Student: The target is an integron-associated effector binding protein domain-containing protein from Secundilactobacillus paracollinoides.

Target sequence: MFEKEFLTMTPYKIETRDAFTVYAIGTQLSLGNHDFSAIFKEKRTFEKQLKDDGIQAKLDAGATSDLHYAINESYHHKMMYYLGVDADHALTGDEAGRLIEFPAGPYLVVPHAAADVDTLRNELSGTTFGDIIGRLEGYAYVGGPNAVAETGTNDQGLVTGEMLVPLVEQ

Starting nanobody, numbered sequentially: QVQLVESGGGLVQPGRSLRLSCAASGYILEHLFVAWYRQAPGKQRELVASISDDGITDYADSVKGRFTISRDNGKNTVYLQMNSLKPEDTAVYYCNVPLQGYWGQGTQVTVSS

Predicted complex (target, then binder):
Amino acid sequence: MFEKEFLTMTPYKIETRDAFTVYAIGTQLSLGNHDFSAIFKEKRTFEKQLKDDGIQAKLDAGATSDLHYAINESYHHKMMYYLGVDADHALTGDEAGRLIEFPAGPYLVVPHAAADVDTLRNELSGTTFGDIIGRLEGYAYVGGPNAVAETGTNDQGLVTGEMLVPLVEQ
Amino acid sequence: QVQLVESGGGLVQPGRSLRLSCAASGYILEHLFVAWYRQAPGKQRELVASISDDGITDYADSVKGRFTISRDNGKNTVYLQMNSLKPEDTAVYYCNVPLQGYWGQGTQVTVSS
Repeated sequence: MFEKEFLTMTPYKIETRDAFTVYAIGTQLSLGNHDFSAIFKEKRTFEKQLKDDGIQAKLDAGATSDLHYAINESYHHKMMYYLGVDADHALTGDEAGRLIEFPAGPYLVVPHAAADVDTLRNELSGTTFGDIIGRLEGYAYVGGPNAVAETGTNDQGLVTGEMLVPLVEQ
Repeated sequence: QVQLVESGGGLVQPGRSLRLSCAASGYILEHLFVAWYRQAPGKQRELVASISDDGITDYADSVKGRFTISRDNGKNTVYLQMNSLKPEDTAVYYCNVPLQGYWGQGTQVTVSS
């Protein structure tokens, strides 16, 4: 048997979405890191800290869905990373907490499954921004929050999710 | 296909200048955080310069006063102007939007007598 399945191009679609809001805790990423593996380690360390400090449990308790969002955004001169849940109000008292509004409009949606959540996020980010987005006709990413929404586990035990990128028509 | 493409590298003598370009498709760079990195043989990749979503620039100490990052929104392009080049600036130079987790081919800059 051949190993063709991991070489298959990731499917994507463009969908119009209503606006939605995520309550998330943010951290500033270091631009001084040597490579993306250092940035990914910084993201993993942040996630572990939220879990260890009981903050993720507070988010989960107040969430209006089971989705977990990992959000990237250039925001107020900073390269920001957020971890959050669906909510329309603050779920914690943290200064780093923010209600992030995802605008209504067209979205690039890239579904994926991977062995764990870190792999899911890294592969979706790399495939989306390293390949798919340059192939879109009539649309562009202009900034604003982009997210990987973790959606669950499939029948093979893989973690599932979607990259969500707000687009503008050109 | 092509997302962020670096160009403008070459072989130059010390003290000379080069301007690198980072052109994009699928991205509108006007409001994105864009950074230049470089990697010399046998070294780890290092941040050189950045331009924020609202135009704030920052530089590594080793290049301050010699390099300038800028953005031309009409051409959807970010530039790195490199003046007073030194042999230690020899590297492959990469641009990216730092949150995306990929690297392009880069452009080679070689500063040698």

Tutor: None of these binders has been made or tested, so every structure and outcome is a prediction.

Student: What does leucine in place of the binder's Gly26 do?

Tutor: The variant scores below the parent. Gly26, in CDR1, makes a backbone-to-backbone hydrogen bond with target Tyr141. The leucine variant cannot be placed reliably, so the cause is uncertain, but the loop may need glycine's flexibility.

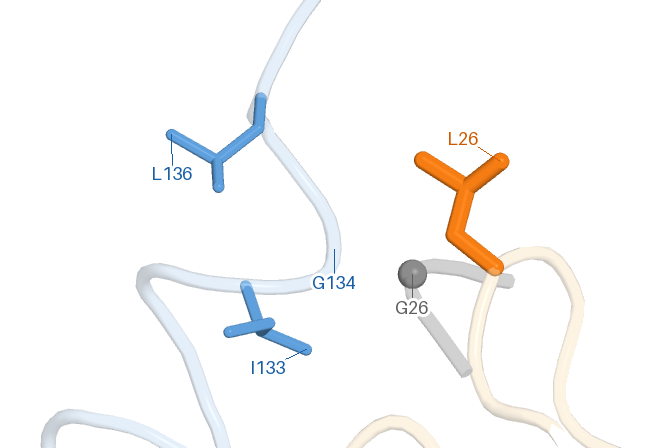
Leucine in place of Gly26 near target Ile133, Gly134 and Leu136, with the old side chain gray, the new one orange and the target's residues blue. These views use one predicted model apiece and draw its polar contacts as dashes; only those that persist from model to model count as bonds in the text.

Student: And tyrosine in place of Leu99, in CDR3?

Tutor: That is predicted to be neutral. Leucine touches target Asn72, and its backbone hydrogen-bonds to Ser125. Tyrosine keeps Asn72 and reaches Met79 but loses the bond, so gain and loss may cancel. Leucine stays.

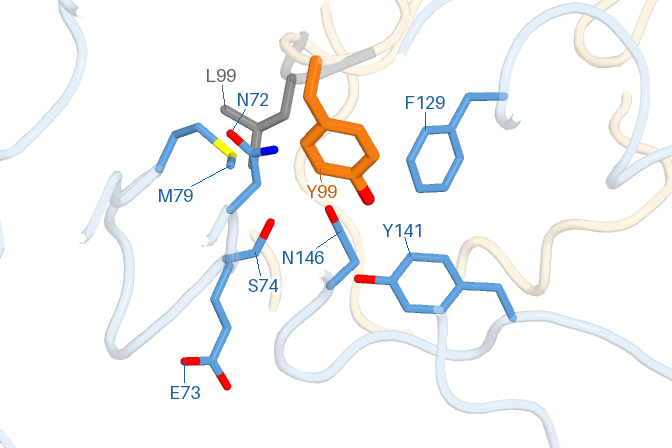
Tyrosine in place of Leu99, with target Asn72, Met79 and Phe129.

Student: What about aspartate in place of Tyr102, also in CDR3?

Tutor: It ranks about level with the parent, which we keep. Tyrosine rests against target Gly130, while aspartate only grazes that residue and Phe36. Binder Asp54 also loses its hydrogen bond to target His77, and binder Pro98 its contact with target Met79. The ring seems to contribute little.

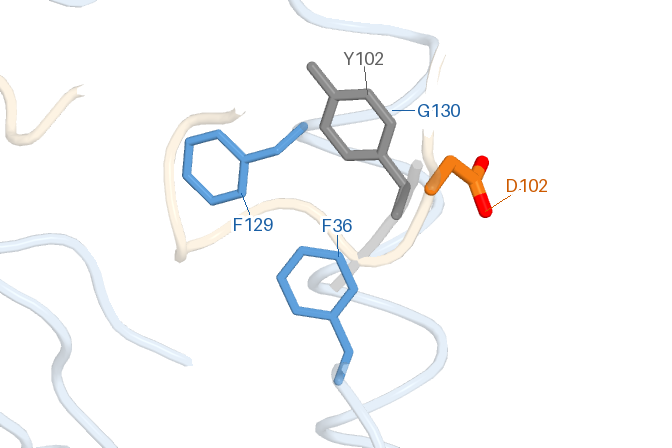
Aspartate in place of Tyr102, with target Phe36, Phe129 and Gly130.

Student: How does leucine in place of Ile28 fare?

Tutor: Predicted affinity hardly moves, so isoleucine stays. Both CDR1 residues lie against target Ala140 and Val142 and form a backbone hydrogen bond with Tyr141. Leucine also reaches Gln170, to no evident benefit. Either hydrophobic shape appears to fit.

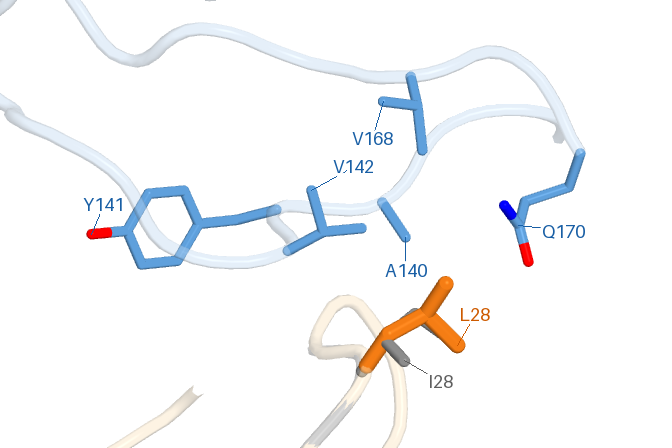
Leucine in place of Ile28, with target Ala140, Tyr141, Val142 and Gln170.

Student: Suppose we put serine in place of Phe33, in CDR1.

Tutor: The variant comes out far behind in the prediction. Phenylalanine nestles against target Leu31, Lys78 and Met79, with a backbone hydrogen bond to Ser74. Serine yields no trustworthy arrangement of the complex, perhaps because a small polar group cannot cover that largely hydrophobic patch.

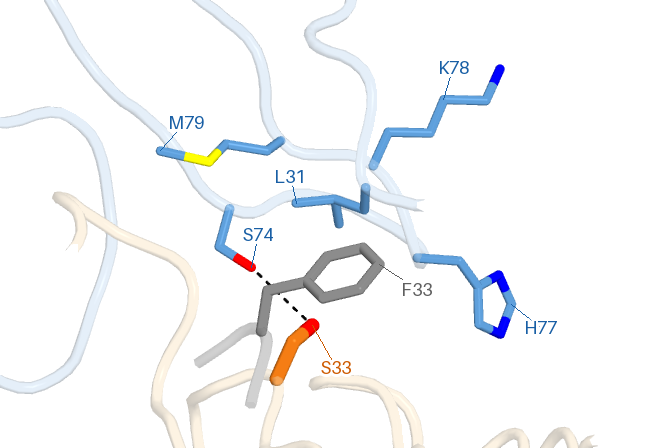
Serine in place of Phe33, with target Leu31, Ser74, Lys78 and Met79.

Student: What happens with glutamate in place of Asp53, in CDR2?

Tutor: Predicted affinity rises, and this variant becomes the parent. Aspartate touches target Ser74 and hydrogen-bonds to the backbone of His77. Glutamate keeps both, adds hydrogen bonds to Ser74 and the His76 backbone, and meets Tyr75. Its extra methylene probably brings the carboxylate within better reach of this loop's donors.

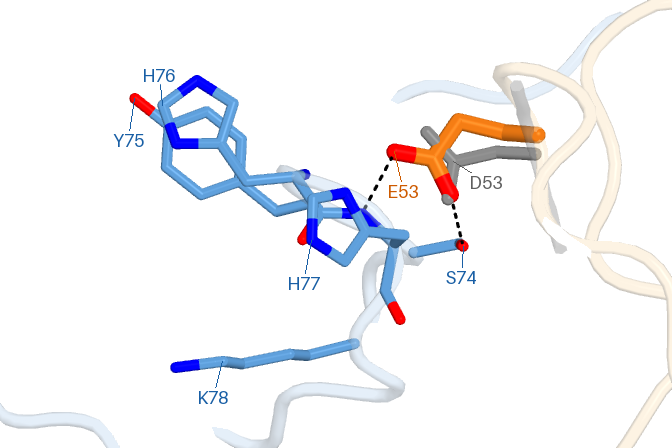
Glutamate in place of Asp53, with target Ser74, Tyr75, His76 and His77.

Student: And leucine in place of that Glu53?

Tutor: It ranks far worse, and the model no longer settles on a dependable binding position. Leucine's side chain cannot accept the hydrogen bonds that glutamate makes with the target's loop, which is a plausible cause.

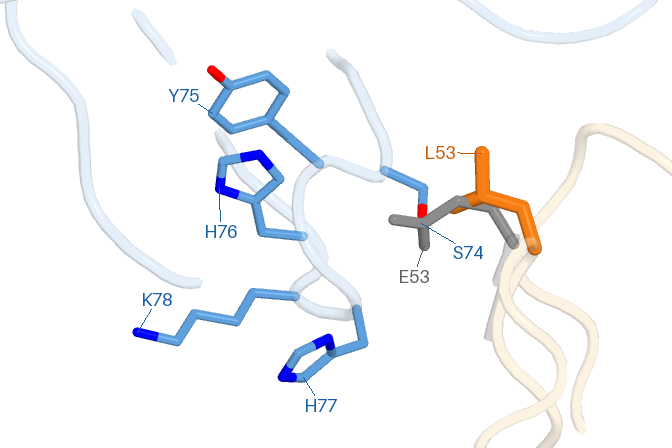
Leucine in place of Glu53, laid onto the parent's pose, with target Ser74, His76 and His77.

Student: What about threonine in place of neighboring Ser52?

Tutor: That is predicted to be deleterious. Either residue touches target His77, but with threonine, binder Asp54 stops leaning against that histidine. The added methyl may crowd this part of CDR2.

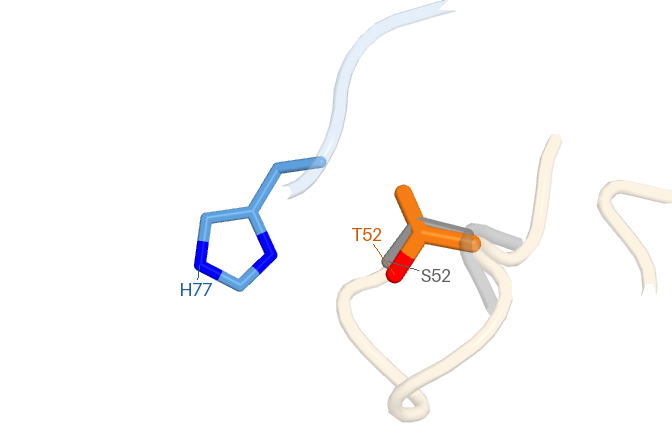
Threonine in place of Ser52, with target His77.

Student: How about phenylalanine in place of Ile56, also in CDR2?

Tutor: It scores above the parent and is carried forward. Both residues contact target His77, so the partner alone does not explain the gain. A flat aromatic ring may simply fit against the imidazole better than a branched chain does.

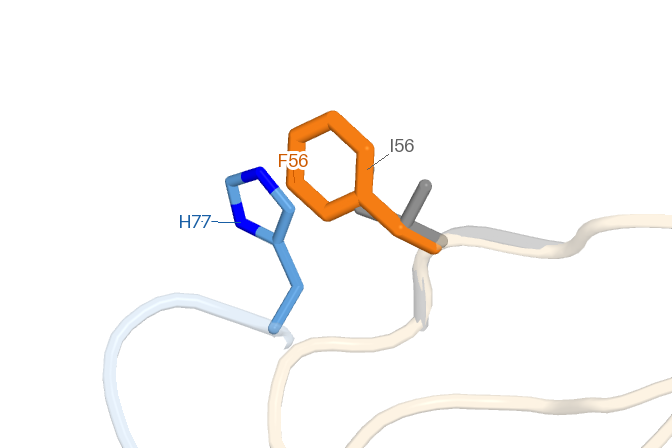
Phenylalanine in place of Ile56, with target His77.

Student: What does leucine in place of Gln100 do in CDR3?

Tutor: Predicted affinity falls. Leucine preserves glutamine's contact with target Phe129, but binder Leu99 loses its backbone hydrogen bond to target Ser125 while gaining contact with Glu73. The loop may sit less comfortably without the polar amide.

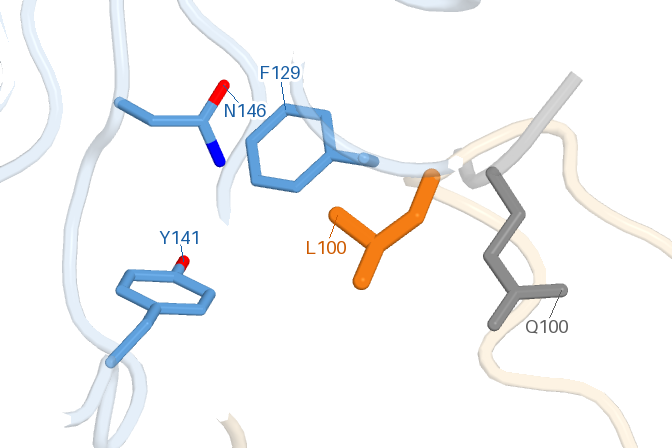
Leucine in place of Gln100, with target Phe129, Tyr141 and Asn146.

Student: And aspartate in place of Ser52?

Tutor: The variant ranks worse. Aspartate adds a hydrogen bond to target His77, which serine merely touches, but binder Asp54 loses its own bond there. Binder Phe33 also parts from target Ser74, while binder Leu99 meets target Tyr141. Like threonine, aspartate is larger than serine and seems to disturb how Asp54 meets the histidine.

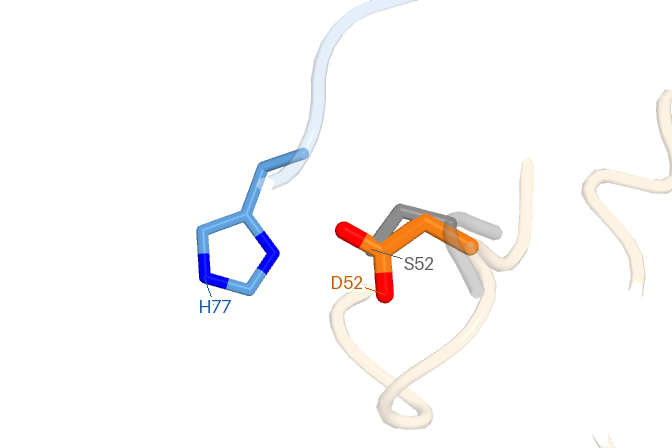
Aspartate in place of Ser52, with target His77.

Student: What happens in CDR1 with methionine in place of Tyr27?

Tutor: It comes out behind in the prediction. Tyrosine fits among target Phe129, Ile133 and Tyr141 and hydrogen-bonds to the Phe129 backbone. Methionine retains only a contact with Phe129, and the nanobody shifts. Despite new contacts elsewhere, binder Gly26 and Gln3 lose their hydrogen bonds to target Tyr141 and Gly130, respectively. The ring and hydroxyl likely anchor this region.

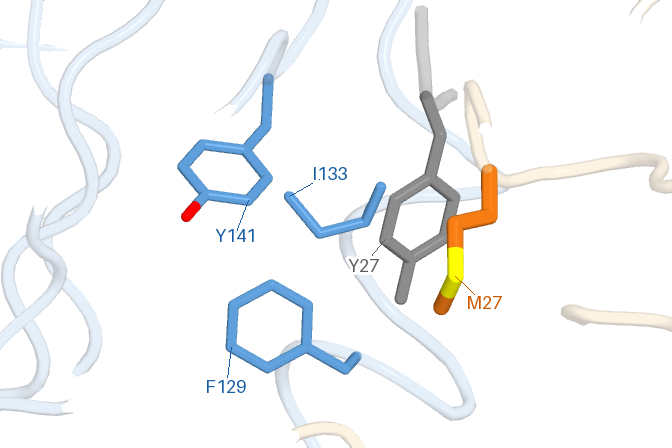
Methionine in place of Tyr27, with target Phe129, Ile133 and Tyr141.

Student: How does threonine in place of Glu53 compare?

Tutor: It scores far below the parent. Glutamate's hydrogen bonds are gone, and threonine just brushes target Ser74 and His76. Polarity alone seems insufficient without the reach or the charge.

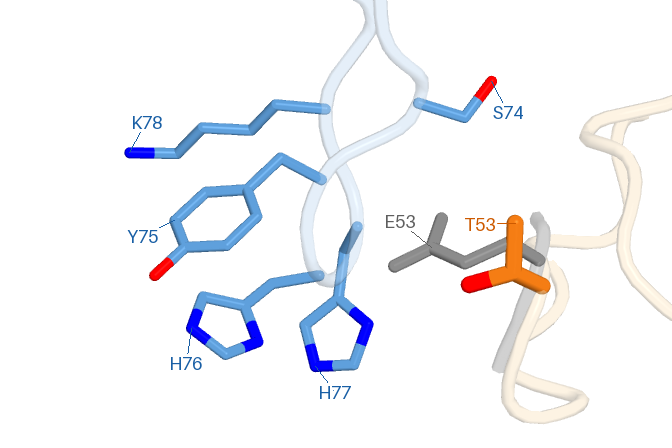
Threonine in place of Glu53, with target Ser74, His76 and His77.

Student: And glutamate in place of Ile28?

Tutor: Predicted affinity drops. The backbone bond to target Tyr141 and the contact with Val142 survive, but Ala140 is lost. In the framework, binder Gln3 and Arg45 also let go of target Gly130 and His34, respectively. Since leucine is tolerated, this patch probably prefers a hydrophobic side chain to a charged one.

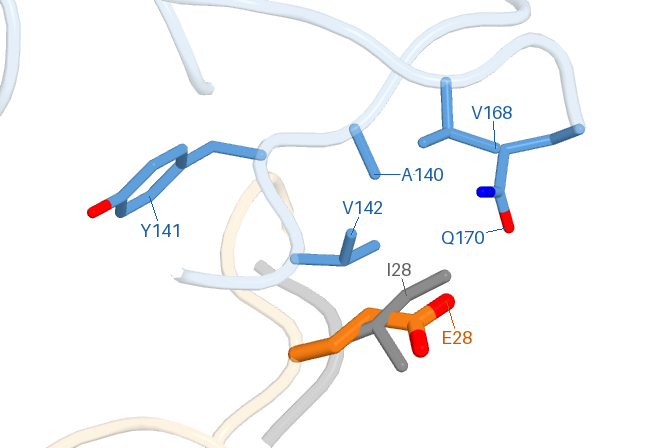
Glutamate in place of Ile28, with target Ala140, Tyr141 and Val142.

Student: What about histidine in place of Glu53?

Tutor: That is predicted to be strongly deleterious. Histidine still lies against target Ser74 and Tyr75 but makes none of glutamate's hydrogen bonds, and binder Gln100 loses contact with target Phe129. Together with leucine and threonine, it suggests that this site wants a carboxylate.

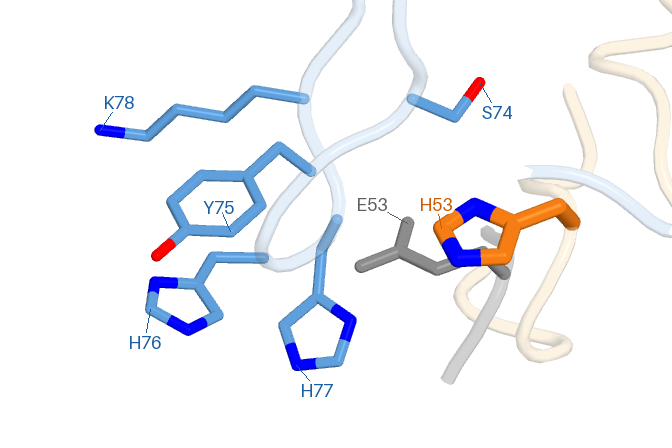
Histidine in place of Glu53, with target Ser74, Tyr75, His76 and His77.

Student: What does arginine in place of Gly26 do?

Tutor: It ranks worse. Arginine keeps the backbone bond to target Tyr141, touches Ile133, Gly134 and Leu136, and hydrogen-bonds to Gln170 and the Leu136 backbone. However, binder Tyr37 loses its hydrogen bond to target Leu31, and binder Gln3 and Arg45 lose contacts. As with leucine, a bulky side chain here may upset the overall fit.

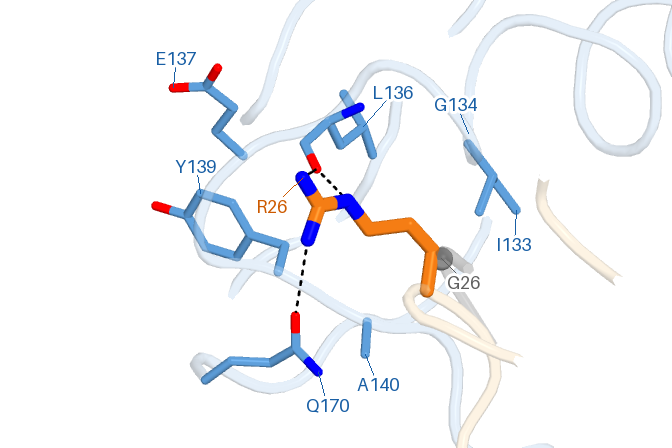
Arginine in place of Gly26, with target Ile133, Gly134, Leu136 and Gln170.

Student: And leucine in place of Phe56?

Tutor: The variant scores below the parent. Leucine still touches target His77, and binder Ser52 even gains a hydrogen bond to it. Both isoleucine and leucine trail phenylalanine, which points toward a preference for an aromatic ring.

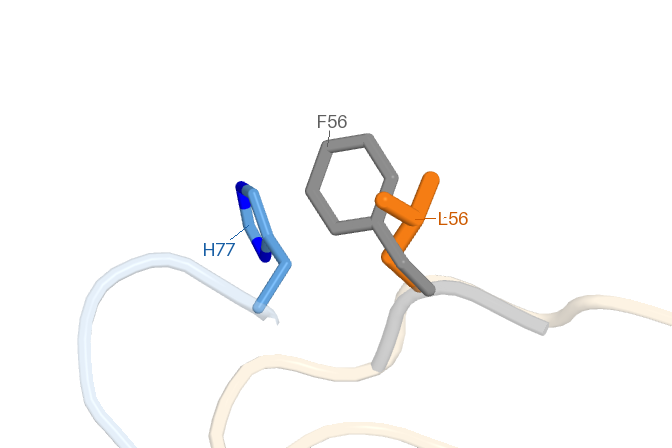
Leucine in place of Phe56, with target His77.

Student: How does asparagine in place of Pro98, in CDR3, fare?

Tutor: It comes out far ahead in the prediction and is kept. Proline touches target Leu31, whereas asparagine lies against Met79 and hydrogen-bonds to Tyr141. Binder Leu99 gives up target Asn72 and Ser125, while binder Gln100, Leu32 and Ser25 gain contacts with target Asn72, Gly143 and Gly134, respectively. The new hydrogen bond and the release from proline's rigid ring may both help, and this variant cannot separate them.

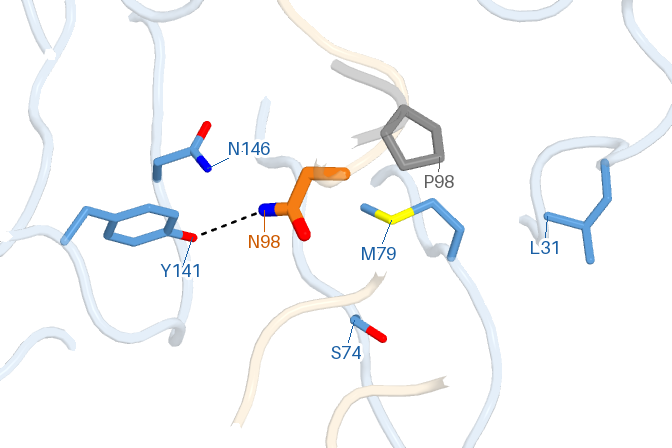
Asparagine in place of Pro98, with target Leu31, Met79 and Tyr141.

Student: Which design is best overall?

Tutor: The one combining Glu53, Phe56 and Asn98. It ranks far better than the starting nanobody, and its interface is predicted with confidence.

Final sequence: QVQLVESGGGLVQPGRSLRLSCAASGYILEHLFVAWYRQAPGKQRELVASISEDGFTDYADSVKGRFTISRDNGKNTVYLQMNSLKPEDTAVYYCNVNLQGYWGQGTQVTVSS

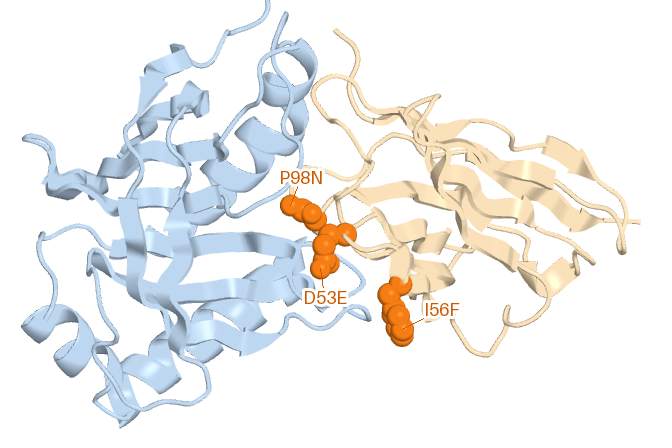
The whole final complex, with the target pale blue, the binder pale orange and the side chains that differ from the start as orange spheres.

Student: So what does this target want from a binder?

Tutor: In CDR2, the predictions favor a long acidic side chain, Glu53, hydrogen-bonding to the target's stretch from Ser74 to His77. Around target His77, they favor a small Ser52 and an aromatic Phe56.

In CDR1, they favor Gly26 and a hydrophobic isoleucine or leucine at 28, both pairing their backbones with target Tyr141. Binder Tyr27 fills the space by target Phe129 and Ile133, and binder Phe33 covers target Leu31 and Met79.

In CDR3, they favor Asn98, which hydrogen-bonds to target Tyr141, and glutamine over leucine at 100. Binder positions 99 and 102 look more forgiving, though each has only one substitution to judge by.

The predictions argue most strongly against losing the carboxylate at binder position 53 or the ring at 33. They also discourage bulk at 26 or 52, an acid at 28, and aliphatic replacements for the rings at 27 and 56, even when a substitution adds contacts.